# Changes to a minibinder against a LytTR-type domain

The binder covered an exposed strand and the neighbouring helical surface of its target, an HTH LytTR-type domain-containing protein from Clostridia. All structures and effects on binding here are computed estimates, not measurements.

Target: MEIKTRKVNDKPLTIIIEYPILDTKTKKLIKKIEALDFVVSGNSNGKVFQIHISDIYYMEAVERKTFLYTKDEVYMTEKKLYEFEEIFRETGIIRISKSCLINMDMLYSIKQLMNSQLEATLINGEKLIVARTYLKNIKNILKENVRC

Starting design: QEAPPFEGFRLEDMELRFEPDRVRVVARFRRPDGETRELEIEVPMDRFNRGSRALIMRFFSANGVDESSFQALLDFLEALQ

Predicted structure:
Amino acid sequence: MEIKTRKVNDKPLTIIIEYPILDTKTKKLIKKIEALDFVVSGNSNGKVFQIHISDIYYMEAVERKTFLYTKDEVYMTEKKLYEFEEIFRETGIIRISKSCLINMDMLYSIKQLMNSQLEATLINGEKLIVARTYLKNIKNILKENVRC
Amino acid sequence: QEAPPFEGFRLEDMELRFEPDRVRVVARFRRPDGETRELEIEVPMDRFNRGSRALIMRFFSANGVDESSFQALLDFLEALQ
């Protein structure tokens, strides 16, 4: 893959993808680039920030507030988890419990513990409870990624 | 009946590690004296999604994993395959 950049003063940021065949690898790349354009507003310390979806590890609902967990900060939003789930279903943001969505790009493992609880470990080492009824969401994303 | 390498060991946990092109299936066992053992199999992602249950079961059975541990493994794998 070759990357060329050019400074232009009278145009917005533009990404041009040239490809010989629109194969599944190229389609996945386009989807990931489209997800980078998707930002959500979140509050931290009384300030509003624009947070790229690709920077979010997971989202958690607590008492009608939604918290967005990134590498460096936790942000709050008034948007509900189902709004994120609907918008990003095809990009790898999936529900793992009533109160939690994860970014599948951040998932390291799922473990079944001795008490039959399911625990997701993210690439930053954070651990989250996975409800068994939501395992199908992970299954579906894994199948979609392999069909290429 | 031969003496299986896992005699006296009990299943402690099971973990699926997701890599770009494969899934690592890890089962960890502990004996009452504190000794631990681990079985790991790598399954290509496309095989995992097509139902690699029989392959994984045969591998663990060949290594002497107890029948009760097979049910726990089957339930976990079935939820993701």

The first strand of the 81-residue binder paired with the target backbone at Y108, I110 and Q112, while its first and third helices lay against nearby hydrophobic side chains. Residues numbered above 100 belong to the target, and all others named here belong to the binder.

## Trial 1: E12Y/D13G/F76L

In a word, the prediction for E12Y/D13G/F76L was worse. In the starting design, D13 formed a salt bridge with K111, and F76 rested against I110, Q112 and L118. The variant could not be placed reliably, leaving the cause unclear.

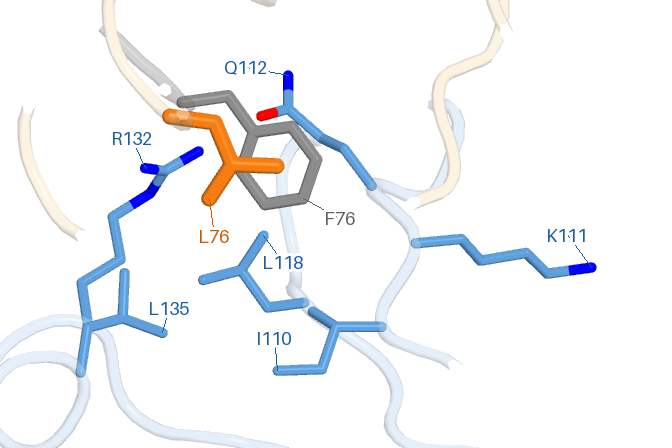
F76L, with the old side chain gray, the new one orange and target residues, including I110, Q112 and L118, blue. Dashes in these pictures mark polar contacts in a single prediction; only those that persist from model to model count as bonds in the text.

## Trial 2: P5K/A79E

The takeaway for P5K/A79E was that predicted binding improved. Loop position 5 made no lasting target contact either way. In the third helix, A79 had only grazed the target, whereas E79 formed a salt bridge with R132 and leaned on L135, a plausible source of the gain. Both changes were kept.

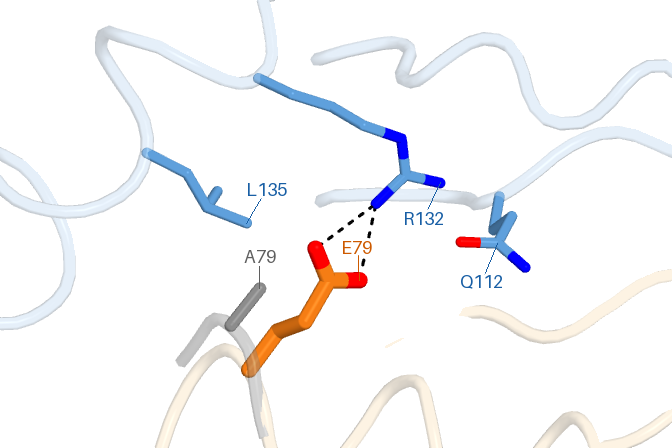
A79E with target Q112, R132 and L135.

## Trial 3: E2A/L16I/F48Y/N49P

In silico, the affinity of E2A/L16I/F48Y/N49P declined relative to the best design so far. I16 preserved the backbone bond to I110, and positions 2 and 48 stayed off the interface. N49 had hydrogen-bonded to the L142 backbone and touched K143 and V146. Proline lost these contacts and may also have distorted the first helix.

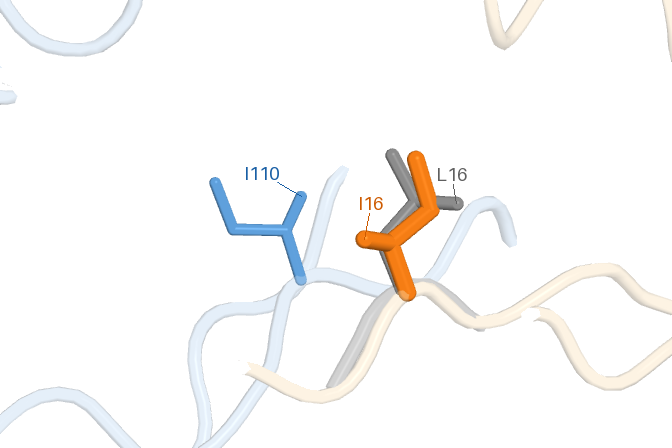
L16I with target I110.

## Trial 4: D13R

D13R was a probable impairment in the model. The salt bridge to K111 gave way to a positive charge beside that lysine, and F76 lost touch with Q112. Repulsion was the likely explanation.

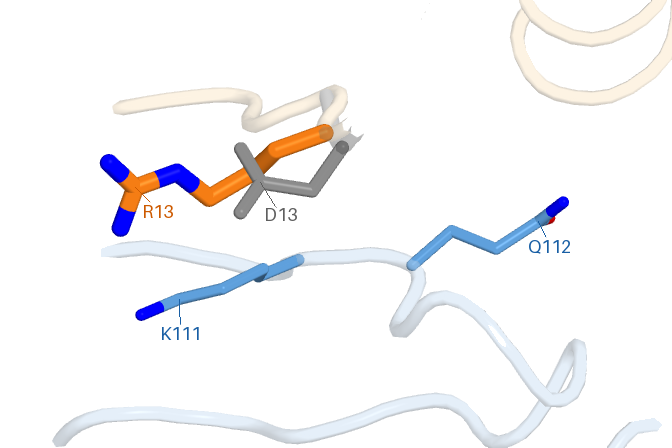
D13R with target K111 and Q112.

## Trial 5: E15Q/L16K/N49H/E79K

Binding was computed for E15Q/L16K/N49H/E79K, which hurt it badly. No dependable pose emerged, so the new contacts were unknown. E79K reversed the charge that had paired with R132, and L16K put a charge into the pairing strand, but neither could be singled out.

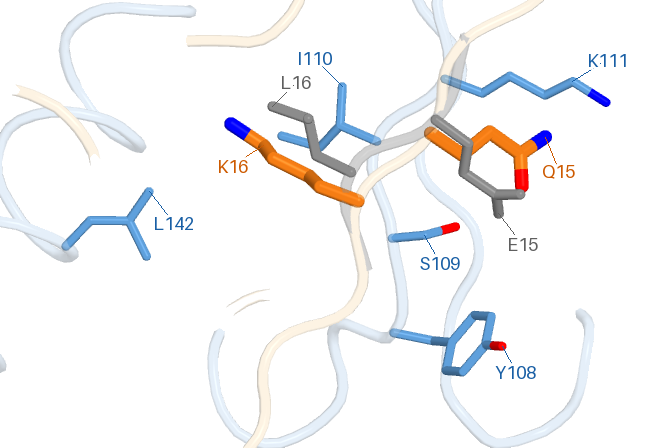
E15Q/L16K, laid onto the earlier design's pose, with target S109, I110 and K111.

## Trial 6: E12L/E15F/R17L/Q81M

In the E12L/E15F/R17L/Q81M variant, modelled binding was weaker than in the best design so far. L12 lost contact with M114, F15 gave up the hydrogen bond to S109, and L17 touched Y108 but no longer S109. Position 81 remained peripheral. Hydrophobic side chains seemed a poor match for the polar surface around S109.

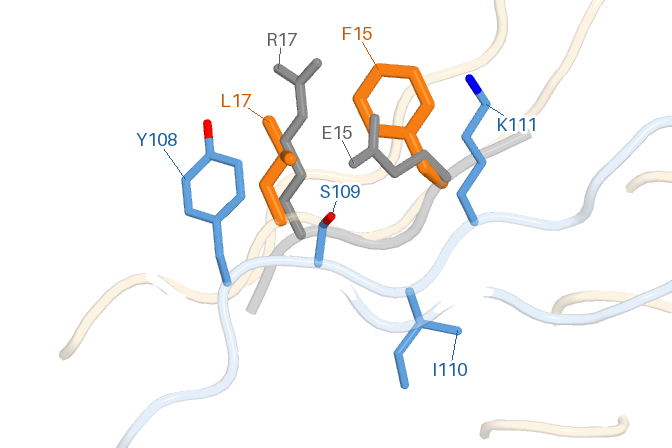
E15F/R17L with target Y108, S109 and K111.

## Trial 7: M45Y

The one-word forecast for M45Y was better. In the first helix, methionine had skimmed V146, and tyrosine skimmed both L142 and V146. The ring may have covered this hydrophobic patch more fully, though such faint contacts did not really explain the gain. Y45 was carried forward.

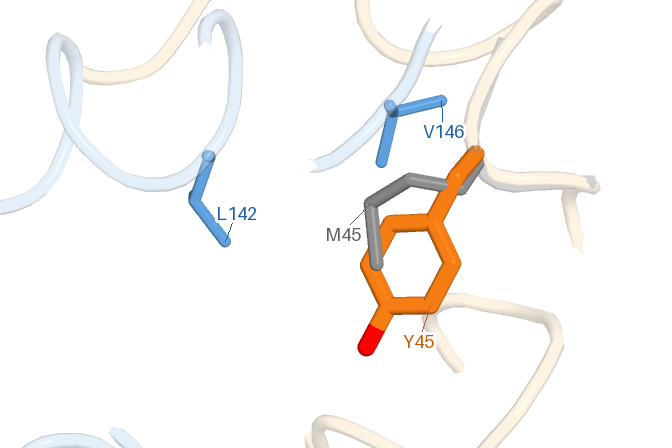
M45Y with target L142 and V146.

## Trial 8: M14H/E15T

For M14H/E15T, the upshot was that predicted binding deteriorated sharply. H14 retained methionine's backbone bond and packing with Q112. T15 still touched K111 but lost the hydrogen bond to S109, perhaps because threonine was too short, and E12 slipped off M114.

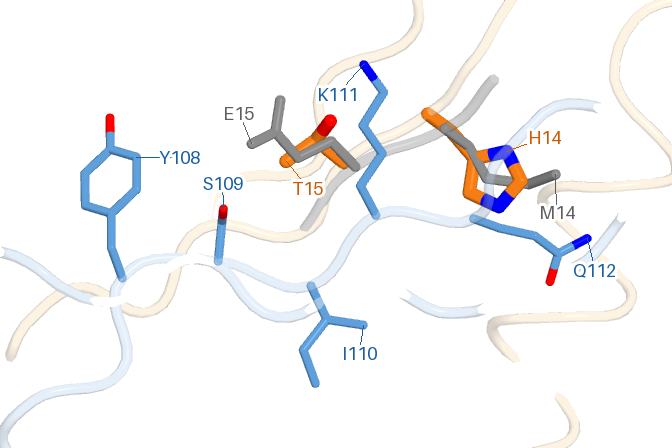
M14H/E15T with target S109, K111 and Q112.

## Trial 9: E12F/F18M/F76L

The computed affinity of E12F/F18M/F76L fell far below that of the best design so far. F18 had nestled among L107, S109, I110 and L142, and methionine kept all but S109. L76 held only L118, F12 lost M114, and D13 packed less against K111. Removing the rings at 18 and 76 probably loosened the hydrophobic centre of the interface.

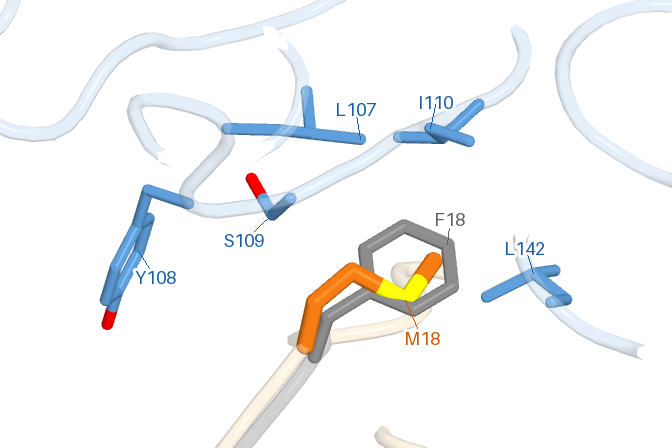
F18M with target L107, S109, I110 and L142.

## Trial 10: F18S/A72L/L80M

On this target, F18S/A72L/L80M was predicted to be a severe impairment. The variant's position was too uncertain to read contacts from. Small, polar serine presumably left the hydrophobic site of F18 unfilled, although changes beside Q112 (A72L) and at L135 and I138 (L80M) could have contributed.

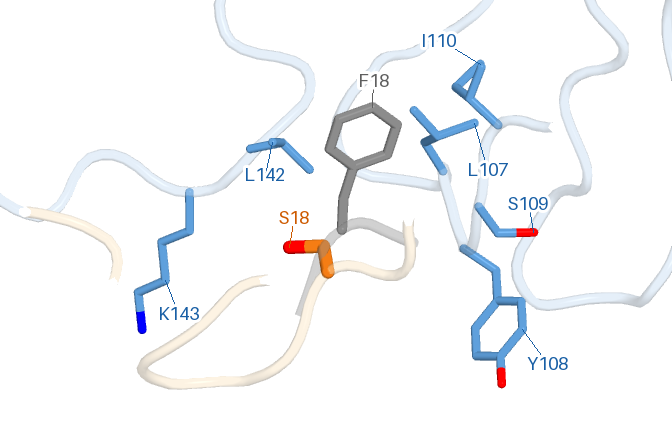
F18S with target L107, I110 and L142.

## Trial 11: E15L

Evaluated alone, E15L greatly hurt predicted binding. Leucine still lay against K111 but could not hydrogen-bond to S109. Packing also lapsed between E12 and M114, M14 and Q112, and F76 and I110, suggesting that glutamate helped seat the wider interface.

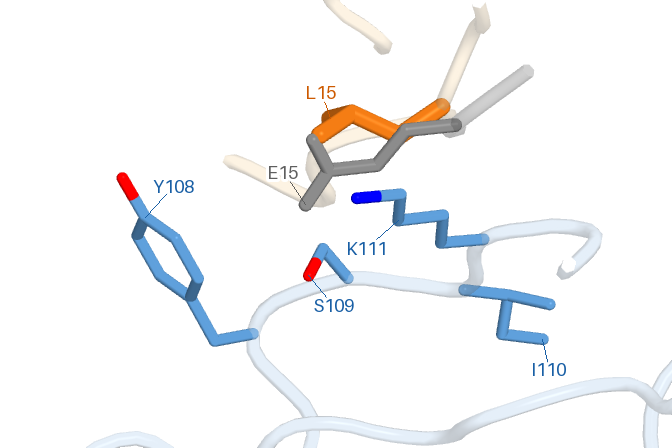
E15L with target S109 and K111.

## Trial 12: M14F/Y45F

With M14F/Y45F, modelled binding was about as strong as in the best design so far. F14 met Q112 as methionine had, and F45 made only glancing contact. F76 traded I110 and Q112 for L135, L80 gained K139, and N49 lost K143. These shifts may have cancelled out, and the changes were not kept.

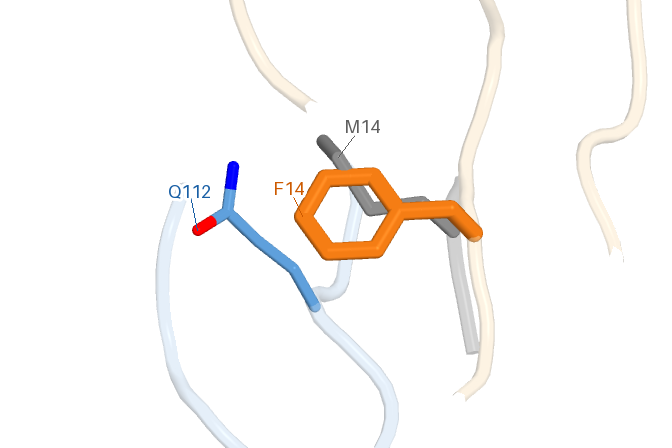
M14F with target Q112.

## Trial 13: E12Q/D13A/S52E/L80I

Summed up in a word, E12Q/D13A/S52E/L80I was computed to be better. Q12 formed a backbone hydrogen bond with M114, and A13 exchanged the salt bridge for packing against both K111 and L113. E52 stayed off the interface, and I80 kept L135 but lost I138. The longer strand pairing may have outweighed these losses and others at R17 and F76. All four changes were kept.

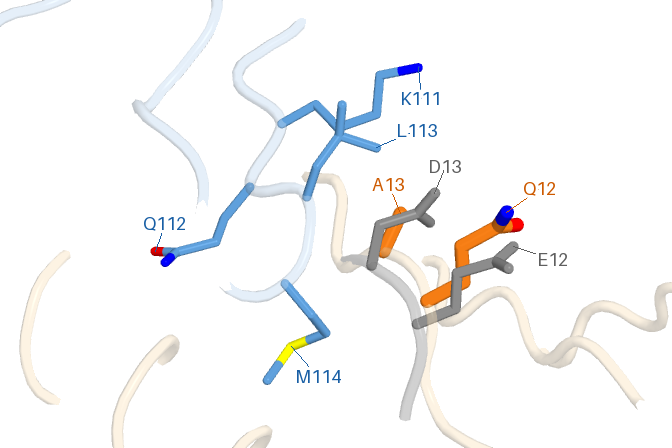
E12Q/D13A with target K111, L113 and M114.

## Trial 14: F18M/I80T/Q81Y

The takeaway for F18M/I80T/Q81Y was a steep drop in expected binding. M18 stayed in the phenylalanine's site, perhaps filling it less well. T80 let go of L135, and Y81 moved from K143 to K136. The N49 bond to L142 and the E79 bridge to R132 also disappeared, despite new contacts at R17 and F76.

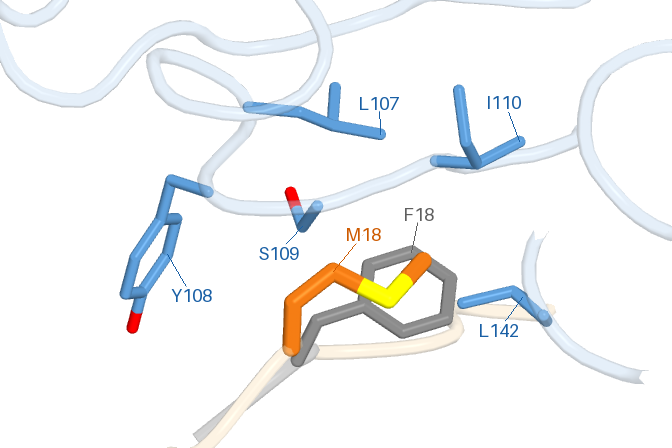
F18M with target L107, Y108, I110 and L142.

## Trial 15: A27L/N49V/F59H

In silico, the affinity of A27L/N49V/F59H improved over the best design so far. V49 replaced asparagine's hydrogen bond with packing against L142 and V146, which plausibly suited these nonpolar residues. R17 regained S109 and F76 regained L118, while Q81 lost its bond to K143. Positions 27 and 59 had no persistent target contact but could have acted through the fold. All three changes were carried forward.

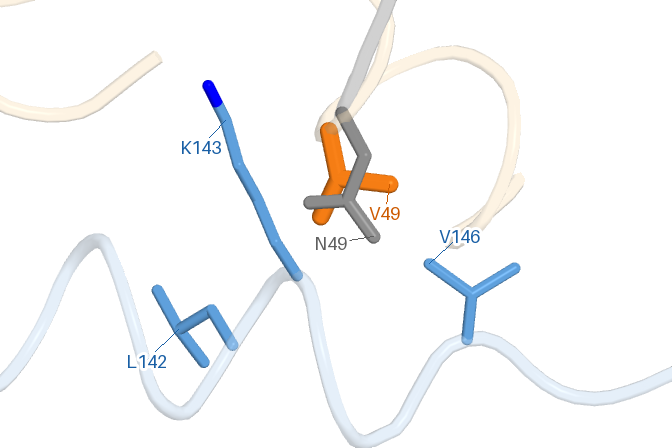
N49V with target L142, K143 and V146.

## Trial 16: F18I/E79S

F18I/E79S was modelled as a major impairment. I18 kept the backbone bond to Y108, but its side chain reached only L107. S79 lost the salt bridge to R132 and scarcely met L135. Either loss could have driven the decline.

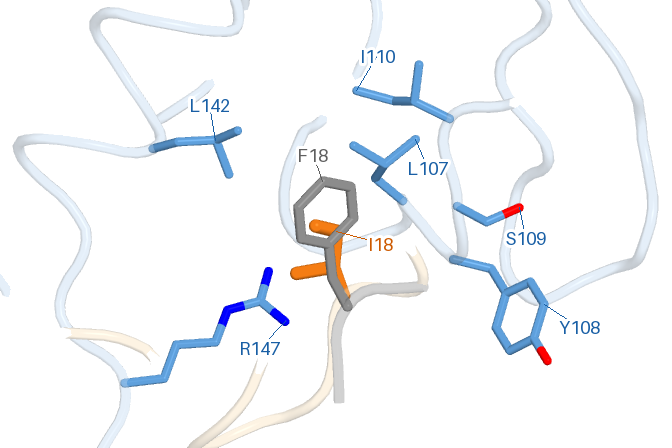
F18I with target L107, Y108, I110 and L142.

## Trial 17: D46E/I80F

Binding was computed for D46E/I80F, which neither helped nor hurt appreciably. E46 settled against V146, and F80 reached I110 and I138 as well as L135. R17 gained a hydrogen bond to Y108, while F76 lost L118. The added contacts brought no clear benefit, and the changes were set aside.

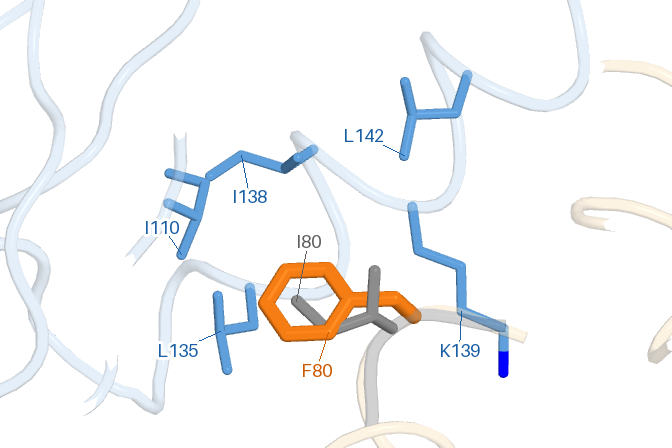
I80F with target I110, L135 and I138.

## Trial 18: L16R/Y45E/D46H/E79K

In L16R/Y45E/D46H/E79K, the predicted hold on the target was far weaker than in the best design so far. R16 kept the backbone bond to I110 but brought a charge near hydrophobic residues. Y45 had by now been hydrogen-bonding to the L142 backbone and covering L142, N145 and V146, whereas E45 retained only V146. H46 was out of contact, and K79 lost the bridge to R132. Several mismatched charges probably added up.

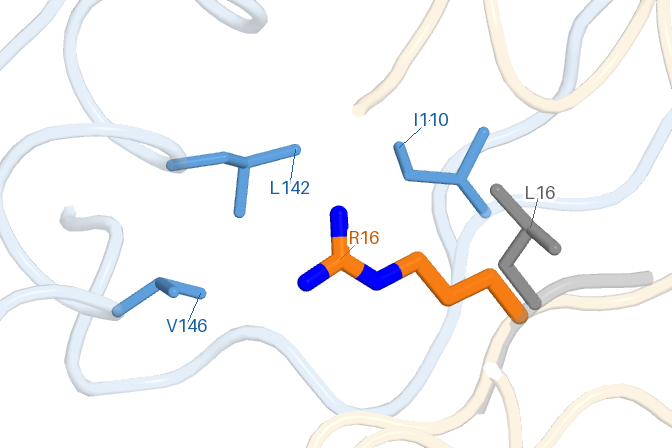
L16R with target I110, L142 and V146.

## The final design and what the target favored

The best design overall came from trial 15 and carried P5K/E12Q/D13A/A27L/M45Y/N49V/S52E/F59H/A79E/L80I. It was predicted to bind far better than the start, with a confidently modelled interface.

Final design: QEAPKFEGFRLQAMELRFEPDRVRVVLRFRRPDGETRELEIEVPYDRFVRGERALIMRHFSANGVDESSFQALLDFLEEIQ

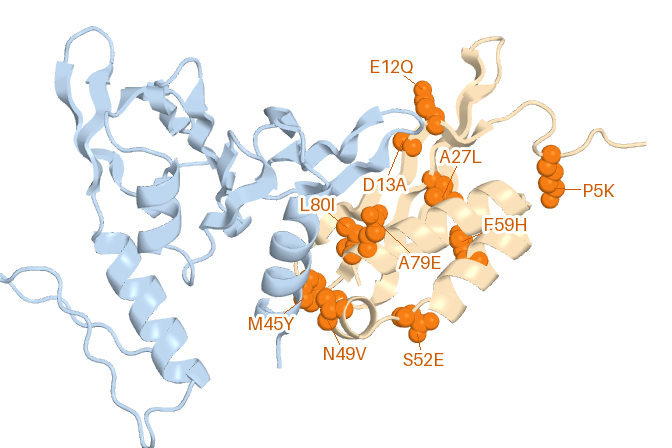
The final complex, with the target pale blue, the binder pale orange and side chains that differ from the start as orange spheres.

The predictions favored a binder strand paired through positions 12, 14, 16 and 18 with target M114, Q112, I110 and Y108. On that strand they preferred glutamate at 15 to reach S109, and phenylalanine at 18 to fill the site among L107, I110 and L142. Every variant lacking F18 fared much worse, though each carried other changes too.

On the helices, the favored designs had an aromatic residue at 45 and valine at 49 over L142 and V146, phenylalanine at 76 against I110 and L118, glutamate at 79 facing R132, and a hydrophobic residue at 80 on L135. Single changes argued against arginine at 13 and leucine at 15. Combined changes argued, less directly, against positive charge at 16 or 79, glutamate at 45, proline at 49 and smaller side chains at 18 or 76.